# A nanobody against a Sphingobacterium hemerythrin-like domain-containing protein

Target sequence: METQEKIISTFEELQDAIRSLKNQMVEFELLFNQACDRHIASDFQKEWLLDRIASRHDIISLRHDSLLLVRETVAAFRDFDGFFLDLGQLLQSLEGLMLQHAEEEEYEVAAIIKHWHEKFANAVFFTADLTC

Starting nanobody: QVQLVESGGGLVQAGGSLRLSCAASGFTFSISIMHWYRQAPGKEREWVAAITPFGGSPHYADSVKGRFTISRDNAKNTVYLQMNSLKPEDTAVYYCNVERIIRGGGSREYWGQGTQVTVSA

The site is mostly helical. It mixes nonpolar target residues (L30, F32, C36, I40, L50 and the loop residue F44) with polar ones (N33, H39, H57) and acidic ones (E29, D37, E47, D51).

All structures here are computed predictions, and each outcome comes from evaluating the modelled interface, not from measurement. Numbering runs sequentially along each chain, without an antibody scheme. Every mutation is in the binder and is made on the parent sequence, the best design so far.

## The CDR2 and CDR3 loops

Trial 1. What does S57→N in CDR2 do?

Result: The ranking is essentially unchanged, and the parent sequence stays. Neither version can be placed reliably on the target, so there are no contacts to compare.

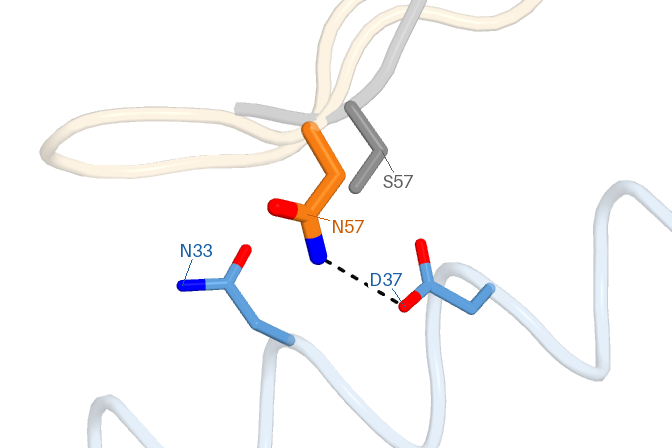
S57→N is shown with the old side chain gray, the new one orange, and target N33 and D37 blue. Dashes in these pictures mark polar contacts in a single prediction; the discussion ignores those that don't recur across predictions.

Trial 2. How do G55→I in CDR2 and I101→F in CDR3 fare?

Result: The pair ranks higher and is carried forward. A credible pose emerges, with binder F101 against target F32, L50 and D51, while binder I55 makes no consistent contact. An aromatic ring plausibly suits this largely nonpolar patch, but neither mutation can be credited alone.

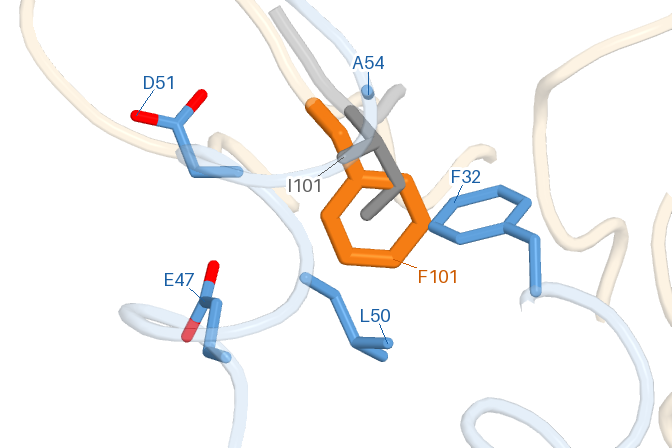
I101→F is shown with target F32, L50 and D51.

Trial 3. What follows from S57→P in CDR2 with R108→K in CDR3?

Result: This variant ranks lower. Binder S57 grazes target D37 and binder R108 rests on target F44, but after mutation the pose is uncertain. Proline may restrict the loop, or lysine may poorly replace arginine's flat end group.

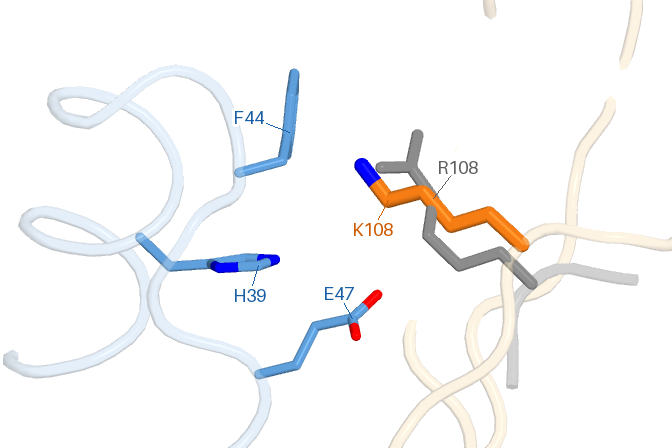
R108→K appears with target H39, F44 and E47.

Trial 4. What is the effect of F54→L in CDR2?

Result: It is predicted to diminish binding. The phenylalanine lies against target E29 and H57, whereas the leucine variant has no dependable placement. A broad ring may cover this surface better than a smaller, branched side chain.

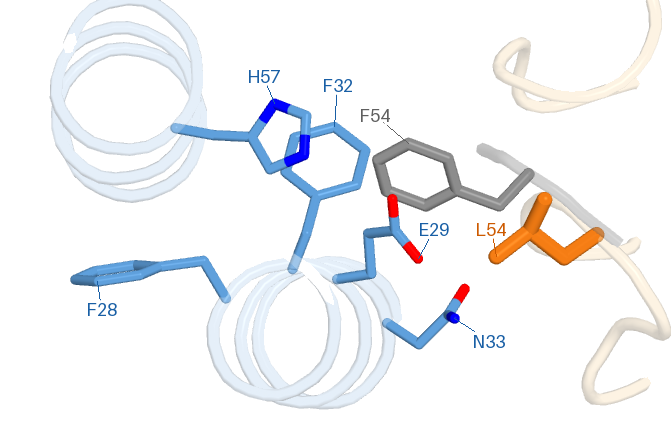
F54→L appears with target E29, F32 and H57.

## Around target F32 and C36

Trial 5. How does I33→E in CDR1 compare?

Result: It ranks far lower. Isoleucine sits against target C36, and with glutamate no reliable pose remains. A likely reason is the cost of stripping water from a charge beside a nonpolar surface.

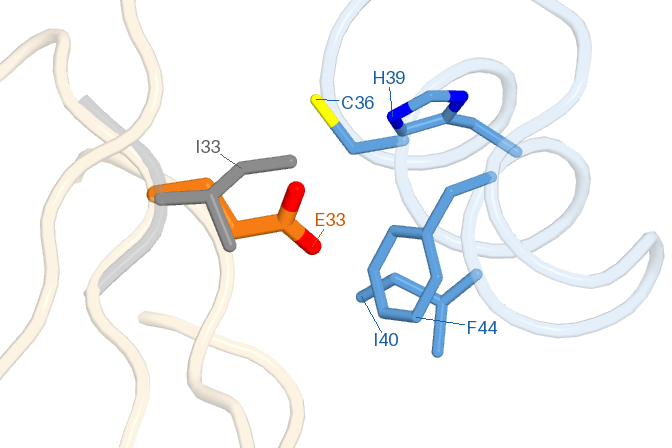
I33→E is overlaid on the parent's pose, near target C36, H39 and I40.

Trial 6. What about I33→T with E99→S in CDR3?

Result: Predicted binding diminishes sharply, and the placement becomes uncertain. In the parent sequence, binder I33 meets target C36, while binder E99 touches and hydrogen-bonds to target H39, despite the like charge of target E47 nearby. Smaller polar side chains may fail to maintain either contact.

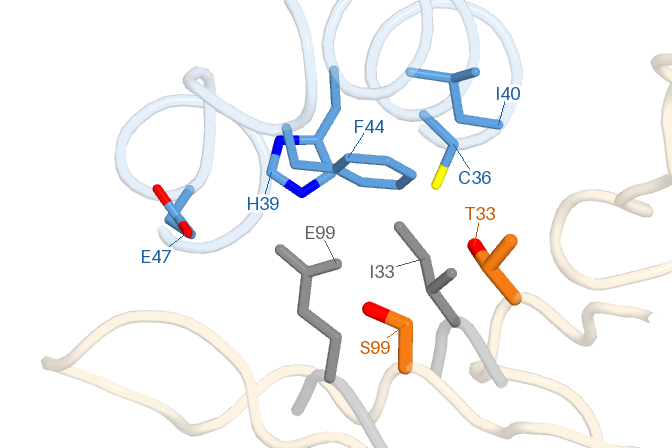
I33→T and E99→S are shown with target C36, H39 and E47.

Trial 7. Where do I31→L in CDR1 and G56→S in CDR2 place the design?

Result: It ranks higher and becomes the parent sequence. Binder L31 keeps isoleucine's contacts with target F32 and H57, though not A54, and serine brushes target N33 where glycine had no stable contact.

Elsewhere, binder I55 and S107 gain contacts with target N33 and E47, respectively. Binder P53 leaves target C36, and target D51 loses both its contact with binder F101 and a backbone hydrogen bond with binder I102. The loops seem to resettle, and the two mutations' contributions cannot be separated here.

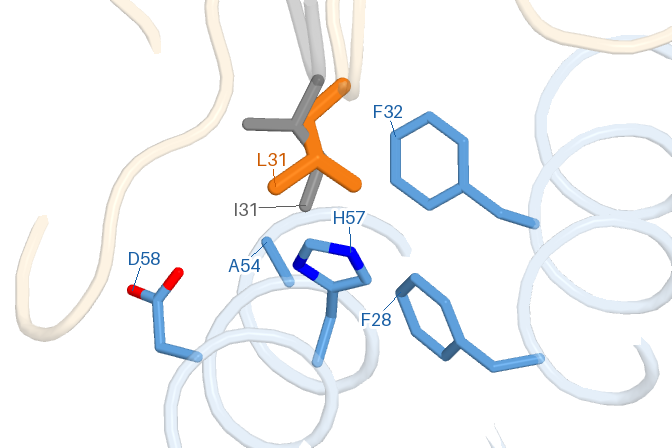
I31→L is shown with target F32, A54 and H57.

## CDR2 beside target N33

Trial 8. What does P53→I do?

Result: It is predicted to boost binding and is kept. Proline touches target F32 and makes a backbone hydrogen bond to target N33, yet isoleucine has no lasting contact.

The benefit may be indirect, since replacing proline frees the backbone. Binder I33 and T52 now reach target F32, and T52 also meets target N33. In exchange, binder F54, I55 and S107 lose packing against target F32, N33 and E47, respectively.

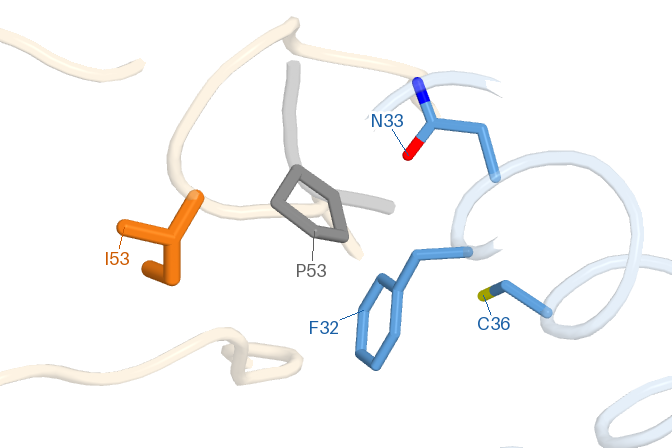
P53→I appears with target F32, N33 and C36.

Trial 9. How does S57→N fare in this parent sequence?

Result: It ranks about level, so serine stays. Asparagine keeps the contact with target N33 and adds hydrogen bonds to that residue's backbone and to target D37. These may only repay the bonds to water that they replace.

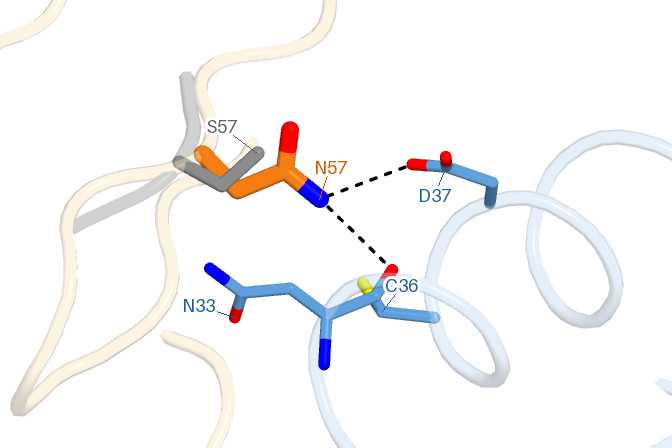
S57→N appears with target N33, C36 and D37.

Trial 10. What happens with I55→G and, in CDR3, R108→Y?

Result: The design ranks much lower, with no trustworthy pose. In the parent sequence, binder I55 covers target E29 and L30 and makes a backbone hydrogen bond to target N33, while binder R108 forms a salt bridge with target D51. Losing the nonpolar bulk, the positive charge or both could explain the drop.

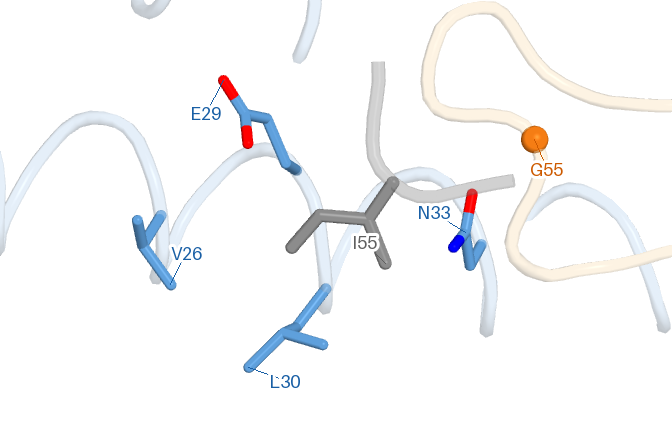
I55→G is overlaid on the parent's pose, near target E29, L30 and N33.

Trial 11. What is the effect of I55→F?

Result: Binding is predicted to diminish. The ring touches target E29, L30 and N33, but the backbone hydrogen bond disappears. Binder T52 also loses packing against target F32 and N33, and binder F54 against target H57, suggesting that the larger side chain displaces the loop.

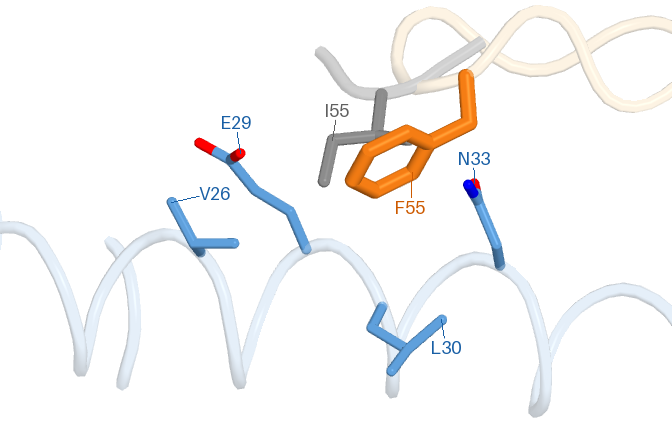
I55→F is shown with target E29, L30 and N33.

## The centre and rim of the interface

Trial 12. How do I33→A in CDR1 and R103→E in CDR3 fare?

Result: Together they rank far lower and leave the pose in doubt. Binder I33 spans target F32 and C36, which alanine is probably too short to do. Binder R103 only skims target S55, but a glutamate could be repelled by this acidic face, so either mutation may contribute.

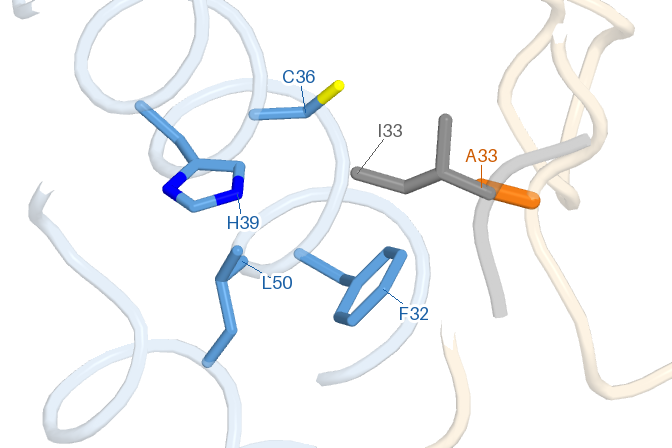
I33→A is overlaid on the parent's pose, near target F32 and C36.

Trial 13. What does S56→G in CDR2 do?

Result: It is predicted to diminish binding greatly, although the contact glycine gives up is only a faint one with target N33. Binder I55 trades its backbone hydrogen bond to that residue for packing, while binder S57 trades packing for a hydrogen bond. Binder F101 gains target A54, and binder E99 stops packing against target H39. Serine may help hold a loop shape that flexible glycine relaxes.

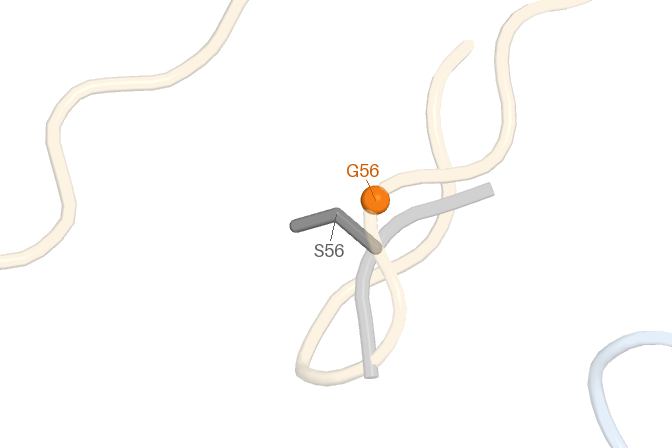
S56→G is shown with no target residue close enough to draw.

Trial 14. How does E99→Y in CDR3 compare?

Result: It ranks lower. Glutamate touches and hydrogen-bonds to target H39, whereas tyrosine makes both kinds of contact with target E47 instead. The pairing of carboxylate with histidine appears to be worth more.

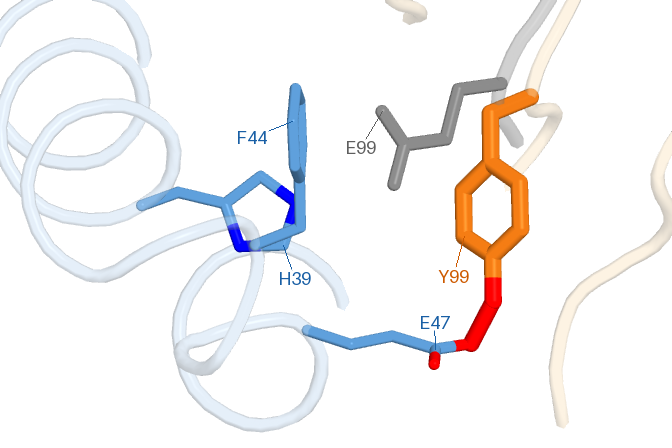
E99→Y appears with target H39, F44 and E47.

Trial 15. What follows from S56→G with R103→K?

Result: The ranking falls steeply. Lysine contacts target S55 more fully than arginine does, and binder position 56 still grazes target N33. Binder I55 again exchanges its backbone hydrogen bond to target N33 for packing, as in trial 13, which points to glycine as the likely cause.

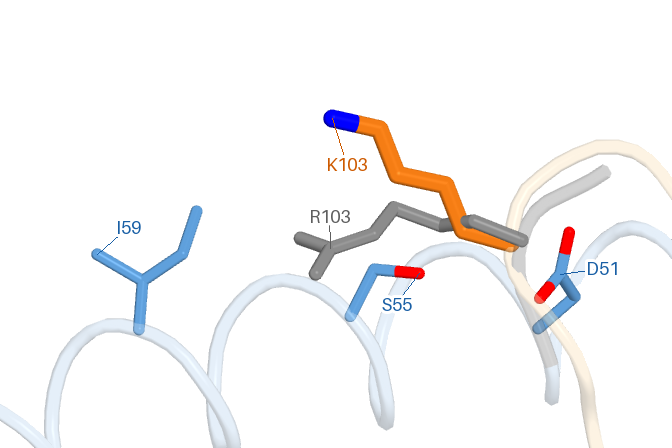
R103→K appears with target D51, S55 and I59.

Trial 16. What does I33→L do?

Result: It ranks far lower. Leucine keeps the contact with target C36 but misses target F32. The two side chains are equal in size, so isoleucine's branching close to the backbone probably matters.

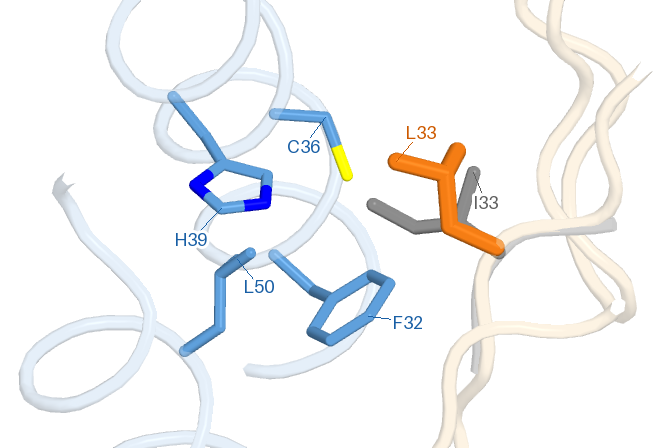
I33→L is shown with target F32 and C36.

Trial 17. How does L31→M in CDR1 fare?

Result: Predicted binding diminishes. Both side chains meet target F32, A54 and H57, so the local contacts do not explain the drop. Farther away, binder S57 loses its contact with target N33.

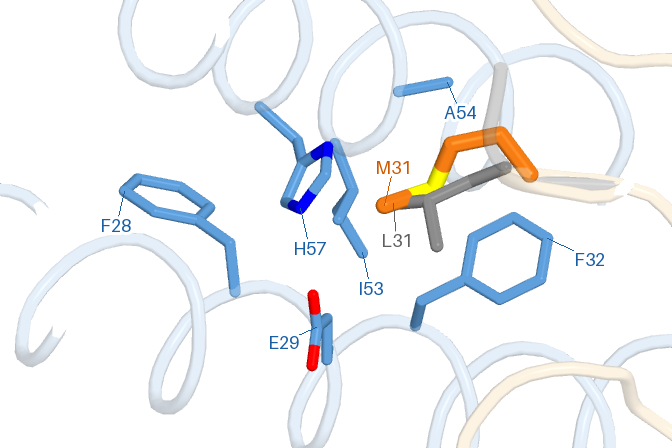
L31→M is shown with target F32, A54 and H57.

## The whole interface

The best design comes from trial 8 and carries I31→L, P53→I, G55→I, G56→S and I101→F. It ranks far higher than the start, with moderate confidence in its predicted interface.

Final sequence: QVQLVESGGGLVQAGGSLRLSCAASGFTFSLSIMHWYRQAPGKEREWVAAITIFISSPHYADSVKGRFTISRDNAKNTVYLQMNSLKPEDTAVYYCNVERFIRGGGSREYWGQGTQVTVSA

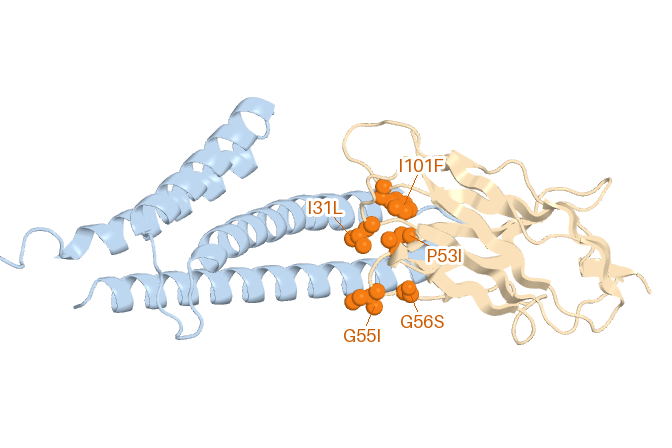
The final complex shows the target in pale blue, the binder in pale orange and the side chains changed from the start as orange spheres.

The predictions favor a largely nonpolar cluster around target F32, made of binder L31, I33, T52 and aromatic F101. Beside it, they favor a ring at binder 54 against target E29 and H57, and isoleucine at binder 55 against target E29 and L30. Binder I53 and S56 seem to help by shaping CDR2.

The favored polar pairs are binder E99 with target H39 and binder R108 with target D51, although R108 is never mutated alone. Binder H35 and W47 cover target F44, and binder H59 hydrogen-bonds to target D37, but these positions, like T52, are untested.

On the binder, the predictions argue most strongly against glycine at 56 and against replacing I33, even with leucine. They also disfavor methionine at 31, leucine at 54, phenylalanine at 55 and tyrosine at 99, and they give no clear reward for extra hydrogen bonds at 57.